A nanobody against a Streptomyces response regulator

The starting design is a nanobody (VHH) that sits on a largely helical surface of a Streptomyces response regulator transcription factor, possibly a single domain of it. Residues are numbered sequentially along each chain, not by an antibody scheme. Every structure and every verdict on binding here comes from computation, not experiment.

Target sequence: MRAGGSKTEQRDSLDGASPPGLKMLTEREREVLLLLADGPDNRTLARDLGIAERTVRAHLASINHKLGVQSRLQAGLLAVRHRMELSPE

Starting design: DVQLVESGGGVVQPGGSLRLSCVASGYLSSFLLLGWYRQAPGKEREKVAHILGRNLISYADSAKGRFTISRDESKNTVYLQMNSLRPEDTAAYYCRAMRYGQGVNYWGQGTLVTVSS

Modelled complex:
Amino acid sequence: MRAGGSKTEQRDSLDGASPPGLKMLTEREREVLLLLADGPDNRTLARDLGIAERTVRAHLASINHKLGVQSRLQAGLLAVRHRMELSPE
Amino acid sequence: DVQLVESGGGVVQPGGSLRLSCVASGYLSSFLLLGWYRQAPGKEREKVAHILGRNLISYADSAKGRFTISRDESKNTVYLQMNSLRPEDTAAYYCRAMRYGQGVNYWGQGTLVTVSS
Repeated sequence: MRAGGSKTEQRDSLDGASPPGLKMLTEREREVLLLLADGPDNRTLARDLGIAERTVRAHLASINHKLGVQSRLQAGLLAVRHRMELSPE
Repeated sequence: DVQLVESGGGVVQPGGSLRLSCVASGYLSSFLLLGWYRQAPGKEREKVAHILGRNLISYADSAKGRFTISRDESKNTVYLQMNSLRPEDTAAYYCRAMRYGQGVNYWGQGTLVTVSS
């Protein structure tokens, strides 16, 4: 990697560059984010993850905050775009 | 514990098709990742395709346009449909699964695919 940061990391989170907040997600938040790509309701998320709906809502709020997005739809689009980075090793 | 059993491998001519199946000993909805990997003789194991969550599908460049990964919840089975097979697709093909909330990978025993004239 060449020296020197790039201003591209400061651009719109949907321009193809990985948002910095992706690295800030907990493991559970990454799992929630990946499921958001399907457009599920909170009941479906809770069932698939084995957690309460209120816990789902807390994760969604944290995800939106960390990714700098306004909606779960925007978060889901980031999941689709960045699915390779979100893949477990 | 999770068991994965692959089937559907065999010997085919170039241009032929095969469908691989991987039956899981648990509900597919419990897995964060379901995928197909392959290892050719003398090479490292590589991703062919995977599903993250329910339908976030990703393919290796070598598979795009020729292979299709899919899942059938009612049969607890993940498929790899392989079309337009080439000699360089010759490999042992392995099913991979990873549960939500865990970092543990489960692998099948592999099924051999040989593409030769």

In CDR2, L52 packs against target L34, S87 and P88, and L56 against target L34, A37, V80 and R83. N55 hydrogen bonds to target D38, and the I57 backbone to target R83. In CDR1, L32 rests on target E31 and L33 on target P88. In CDR3, R96 hydrogen bonds to the backbone of target E89, M98 touches target P88, Y100 lies across target E31, L35 and L49, and the G101 backbone hydrogen bonds to target E31. Each mutant is made from, and compared with, the reference: the best design up to that point.

R54Y/L56I, in CDR2, is predicted to impair binding. In the reference, R54 only grazes target L35, D38 and D48, while L56 is settled among target L34, A37, V80 and R83. The mutant has no reliable pose. Either the lost positive charge near acidic residues or the altered branching at 56 could be responsible, and the starting design stays the reference.

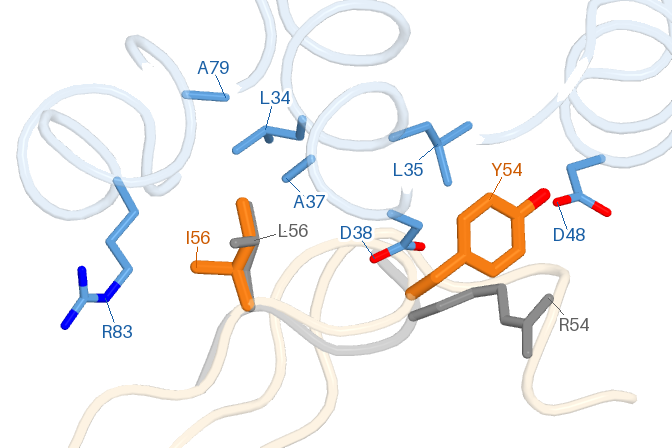
R54Y/L56I laid onto the reference pose near target L34, A37, D38 and R83, with old side chains gray, new ones orange and target residues blue. In every panel, a dashed line is a polar contact in that particular model; the text counts only contacts that most of the models share.

L56V is predicted to be deleterious. The leucine's packing on target L34, A37, V80 and R83 gives way to an uncertain pose. Valine is shorter and branches next to the backbone, so it probably cannot fill the same hydrophobic space.

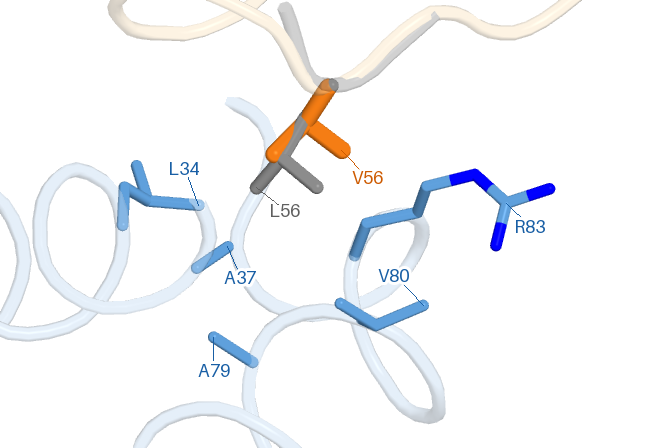
L56V laid onto the reference pose, with target L34, A37, V80 and R83.

S58V, also in CDR2, is predicted to improve binding. Serine hardly reaches target M84, whereas valine packs against target R83, M84 and S87. A small nonpolar group plausibly suits the methionine and the hydrocarbon stem of the arginine. Elsewhere, binder L32 picks up target L34 as L56 lets go of it, and framework Y37 gains a hydrogen bond to the backbone of target E89. This mutant becomes the reference.

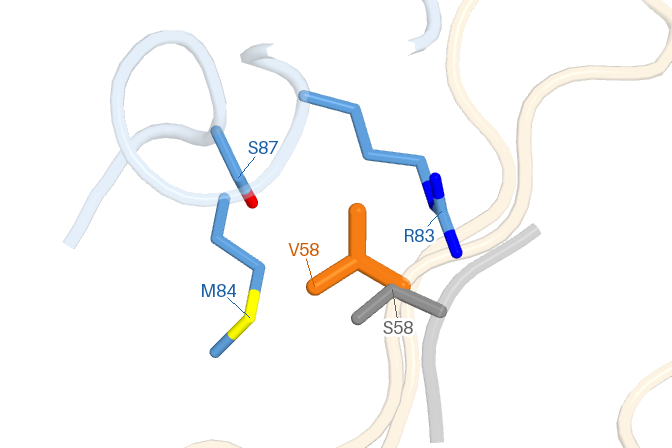
S58V with target R83, M84 and S87.

For Y100W, in CDR3, the prediction is impaired binding. Tryptophan covers the same target E31, L35 and L49 as tyrosine, so the larger ring finds no new partner. L56 regains target L34, but binder L32 loses target E31 and L34, and the Y37 hydrogen bond disappears. The extra bulk may shift the nanobody at the expense of other contacts.

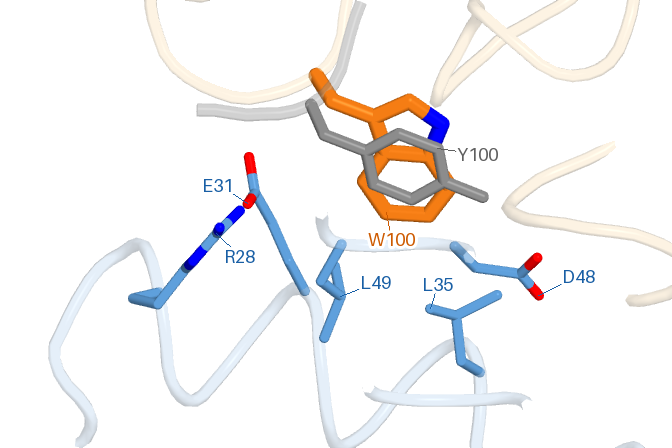
Y100W with target R28, E31, L35, D48 and L49.

R54G/R99K is predicted to be strongly deleterious. In the reference, the R54 backbone hydrogen bonds to target D38, and R99 in CDR3 merely brushes target E31. No dependable pose emerges for the mutant. Glycine keeps the backbone groups but may loosen CDR2, although its effect cannot be separated from that of R99K.

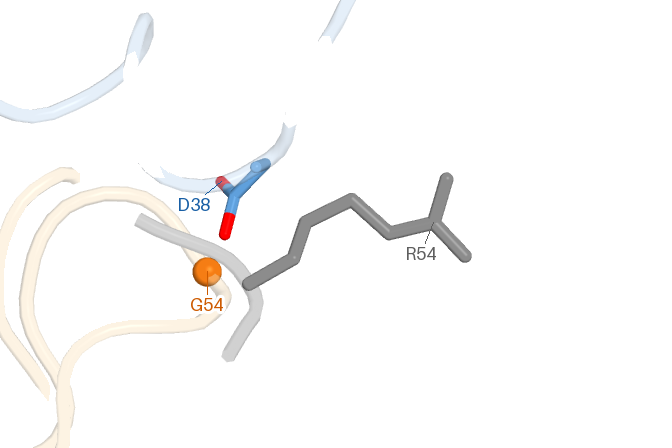
R54G laid onto the reference pose, with target D38.

Y59K is predicted to be neutral. Both side chains make only glancing contact with target M84, which suggests that this CDR2 position contributes little to the interface. The reference keeps Y59.

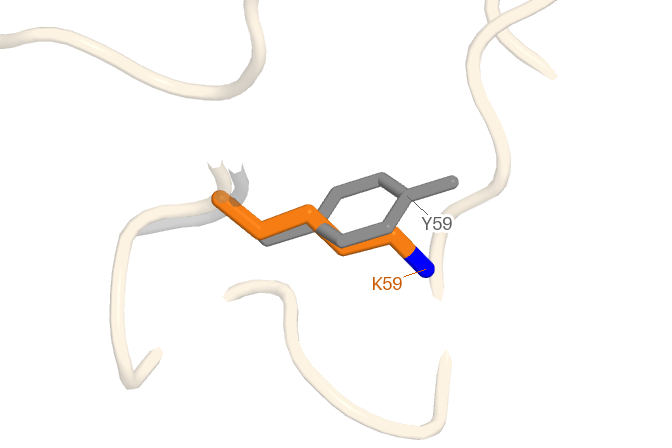
Y59K, with no target residue close enough to draw.

L52T is predicted to impair binding severely. Leucine packs against target L34 and S87, and with threonine the complex cannot be placed with confidence. A shorter, polar side chain probably leaves the hydrophobic face of target L34 poorly covered.

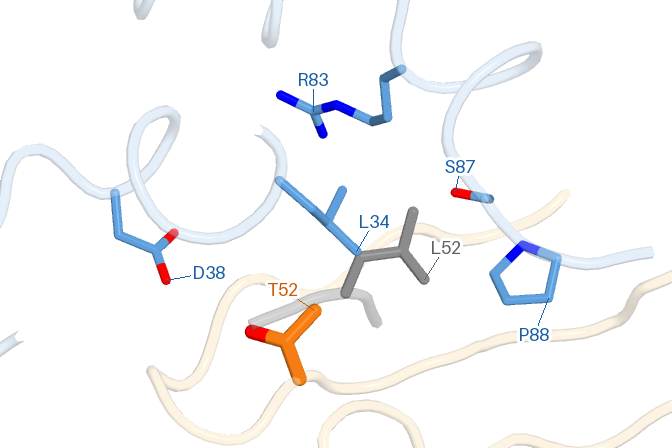
L52T with target L34, D38, R83, S87 and P88.

The pair L52I/N55K is predicted to be beneficial. Isoleucine retains the packing on target L34 and S87. Lysine keeps the backbone hydrogen bond to target D38 but gives up the packing that asparagine had there. Binder L32 moves from target L34 to L35, and Y100 from target E31 to D48. Isoleucine preserves the size and nonpolar character of leucine, and a positive charge may suit this acidic neighborhood, though K55 forms no salt bridge. Neither replacement can be credited alone, and both enter the reference.

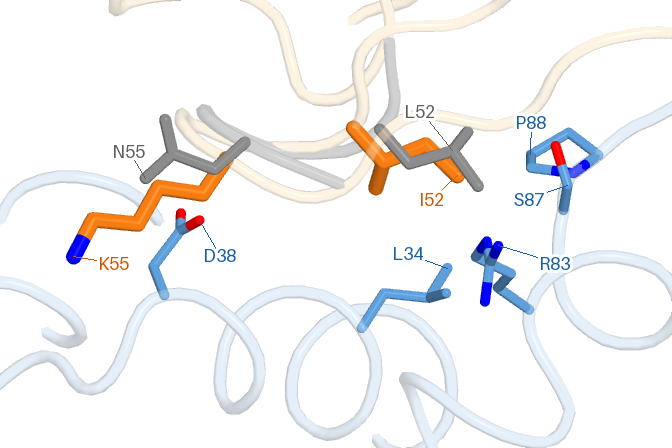
L52I/N55K with target L34, D38, R83, S87 and P88.

With G53F, a large loss of binding is predicted. The CDR2 glycine lies just within reach of target L35 and D38, and the phenylalanine mutant has no trustworthy pose. Few contacts need not mean spare room: the loop may pass too close to the target helix to fit a ring, or may need a backbone shape that favors glycine.

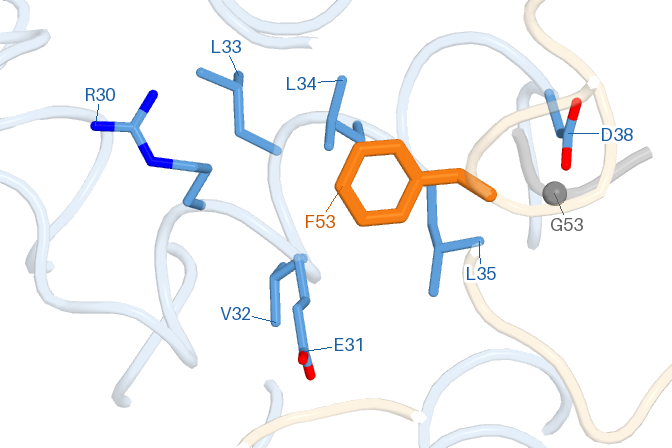
G53F laid onto the reference pose, with target E31, L34, L35 and D38 among the residues drawn.

I52L/G53Q is predicted to be highly deleterious. The reference has I52 on target L34 and S87, and G53 skimming target L35 and D38; the mutant's placement is unresolved. Since leucine at 52 packed well in earlier references, glutamine is the likelier cause, though the pair does not isolate it.

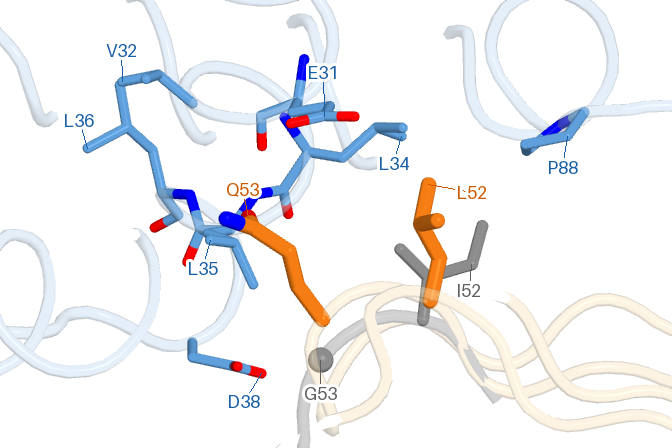
I52L/G53Q laid onto the reference pose near target E31, L34, L35, D38 and P88.

V58K is predicted to impair binding greatly. Valine's packing on target R83, M84 and S87 is lost along with any clear pose. Lysine is long and would bring a positive charge beside target R83, both likely drawbacks where a compact nonpolar group fits.

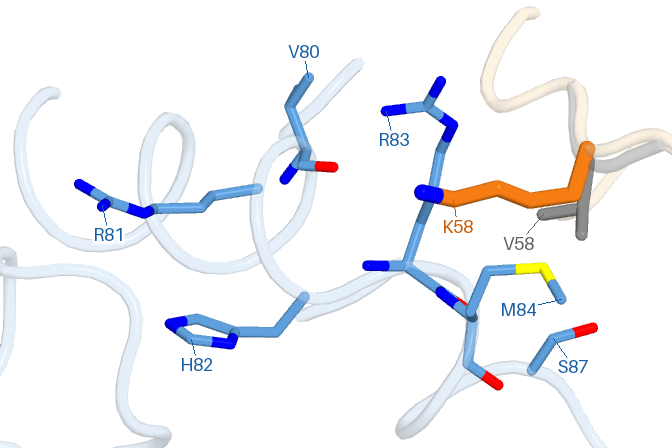
V58K laid onto the reference pose, with target V80, R83, M84 and S87 among the residues drawn.

L33F/I57S, spanning CDR1 and CDR2, is predicted to be strongly deleterious. Phenylalanine still packs on target P88, but residue 57 loses its backbone hydrogen bond to target R83 and barely meets it. Binder K47 gains a hydrogen bond to the backbone of target P88, and R54 forms a salt bridge with target D48 while approaching the like charge of target R47. The nanobody appears to have shifted, and either replacement could be the cause.

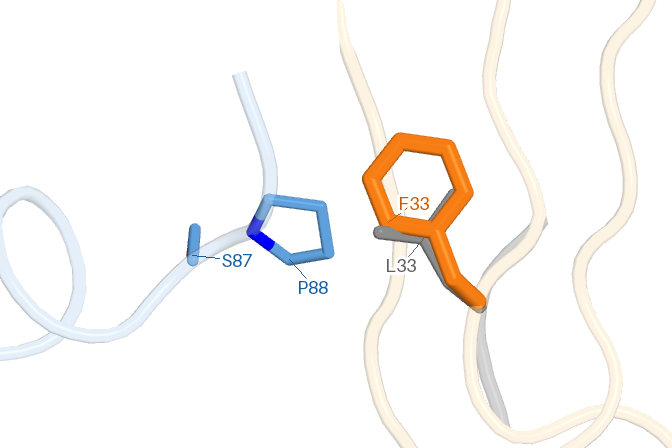
L33F with target S87 and P88.

For L56F, predicted binding is much weaker. Leucine packs on target A37, V80 and R83, while phenylalanine keeps only R83. The hydrogen bonds from I57 to target R83 and from H50 to target S87 vanish, and binder L32 trades target L35 for P88. R54 again pairs with target D48 close to target R47. With valine also disfavored, the site seems to select for leucine's size and shape, not simply for hydrophobicity.

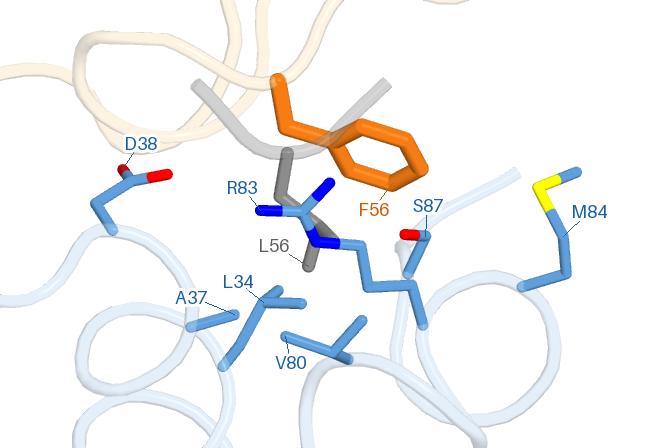
L56F with target L34, A37, V80 and R83 among the residues drawn.

I57F is predicted to leave binding about the same. The hydrogen bond to target R83 persists, and L56 regains target L34. Because that bond comes from the backbone, a different large nonpolar side chain can apparently support it. The reference keeps I57.

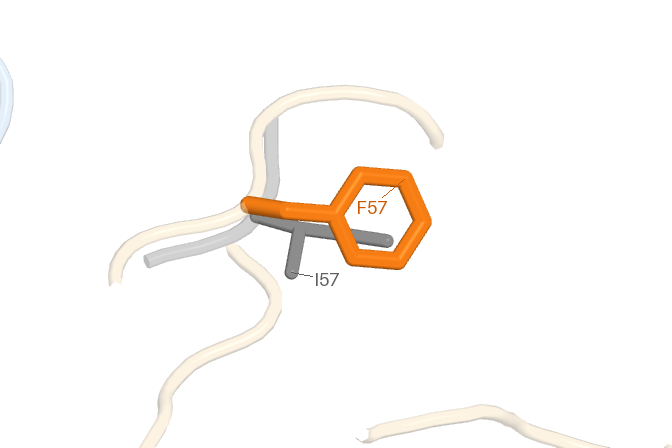
I57F, with no target residue near enough to show.

S29F, in CDR1, is predicted to impair binding. Neither serine nor phenylalanine has a lasting contact with the target. R54 does come close to target R47, a potentially repulsive pairing, but the contacts do not explain how position 29 produces this result.

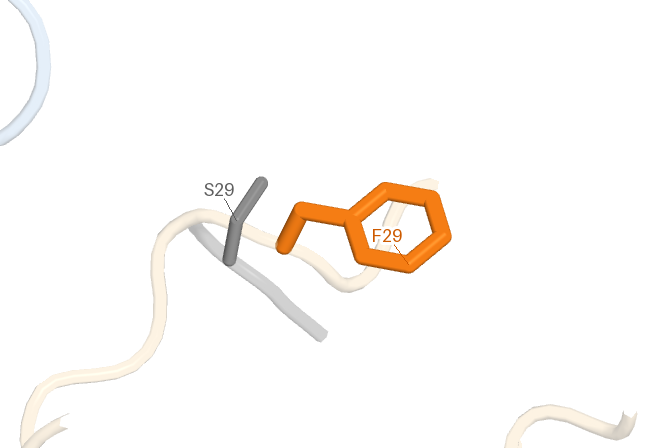
S29F, with no target residue within drawing range.

The reversion V58S is predicted to be deleterious. Packing on target R83, M84 and S87 shrinks to a light touch on M84. The Y37 and H50 hydrogen bonds go, as does the contact of binder L32 with target L35. New contacts of R54, L56 and Y100, with target D48, L34 and E31 respectively, evidently do not compensate. Valine is thus favored over serine in two backgrounds.

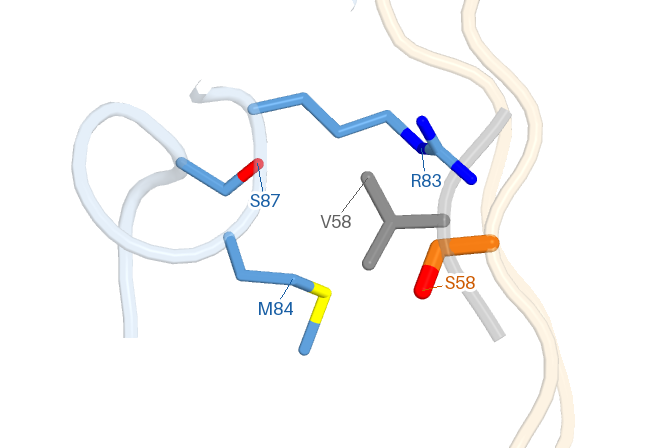
V58S with target R83, M84 and S87.

G53L is predicted to impair binding sharply. Glycine's faint contact with target L35 and D38 is replaced by no settled pose at all. Aromatic, polar and aliphatic side chains here have each accompanied a large predicted loss, consistent with a position that needs glycine's small size or backbone freedom.

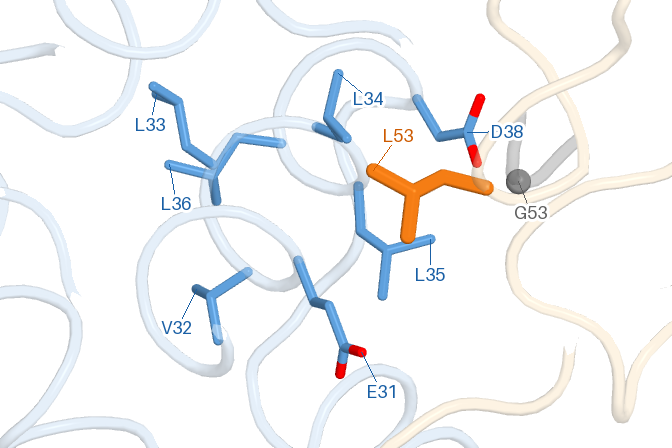
G53L laid onto the reference pose, with target E31, L34, L35 and D38 among the residues drawn.

Y100K is predicted to improve binding. Tyrosine packs on target L35, D48 and L49; lysine gives up both leucines but stays against D48 and forms a salt bridge with it. The neighboring G101 backbone gains a hydrogen bond to target R28. Given the tryptophan result, a flexible, complementary charge seems to serve this spot better than aromatic surface. This mutant becomes the reference.

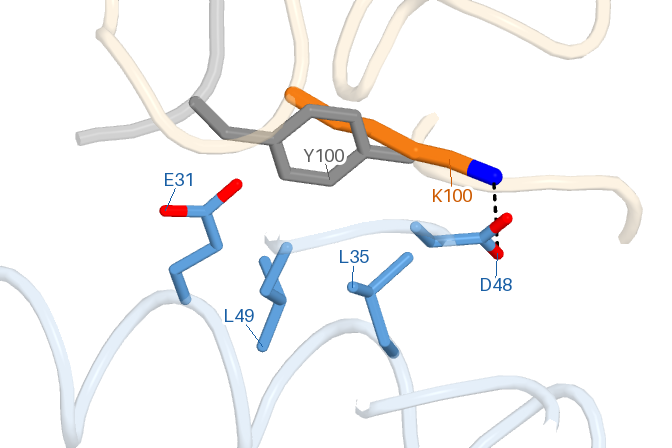
Y100K with target E31, L35, D48 and L49.

The best design overall is L52I/N55K/S58V/Y100K. It has a confidently modelled interface and is predicted to bind far better than the starting design.

Final design: DVQLVESGGGVVQPGGSLRLSCVASGYLSSFLLLGWYRQAPGKEREKVAHIIGRKLIVYADSAKGRFTISRDESKNTVYLQMNSLRPEDTAAYYCRAMRKGQGVNYWGQGTLVTVSS

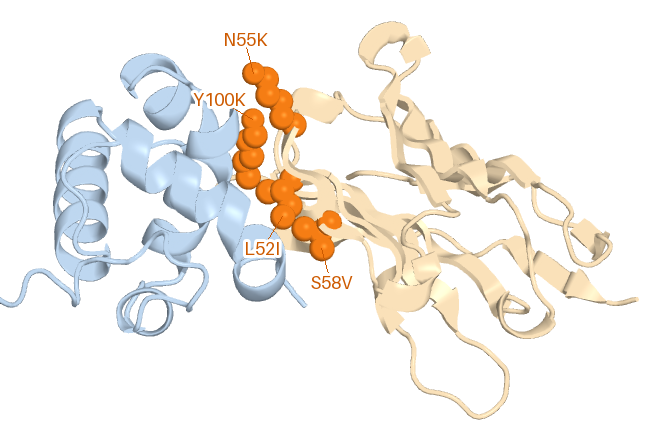
The final complex, with the target pale blue, the binder pale orange and side chains that differ from the start as orange spheres.

Against this target, the predictions favor a closely fitted CDR2. Position 52 needs isoleucine or leucine against target L34 and S87, position 53 glycine, position 56 leucine against target A37, V80 and R83, and position 58 a compact nonpolar residue such as valine against target R83 and M84. Backbone hydrogen bonds from R54 and K55 to target D38, and from I57 to target R83, flank this packing, though the side chains at 54 and 55 were never changed alone. In CDR3, lysine at 100 is favored for pairing with target D48, beside the G101 backbone bonds to target R28 and E31. Binder L32 covers target E31 and L35, binder L33 and M98 cover target P88, and Y37 and H50 hydrogen bond to target E89 and S87.

Lysine at 59 and phenylalanine at 57 are tolerated without predicted gain. The predictions argue against threonine at 52, bulky side chains at 53, valine or phenylalanine at 56, serine or lysine at 58, tryptophan at 100 and phenylalanine at 29.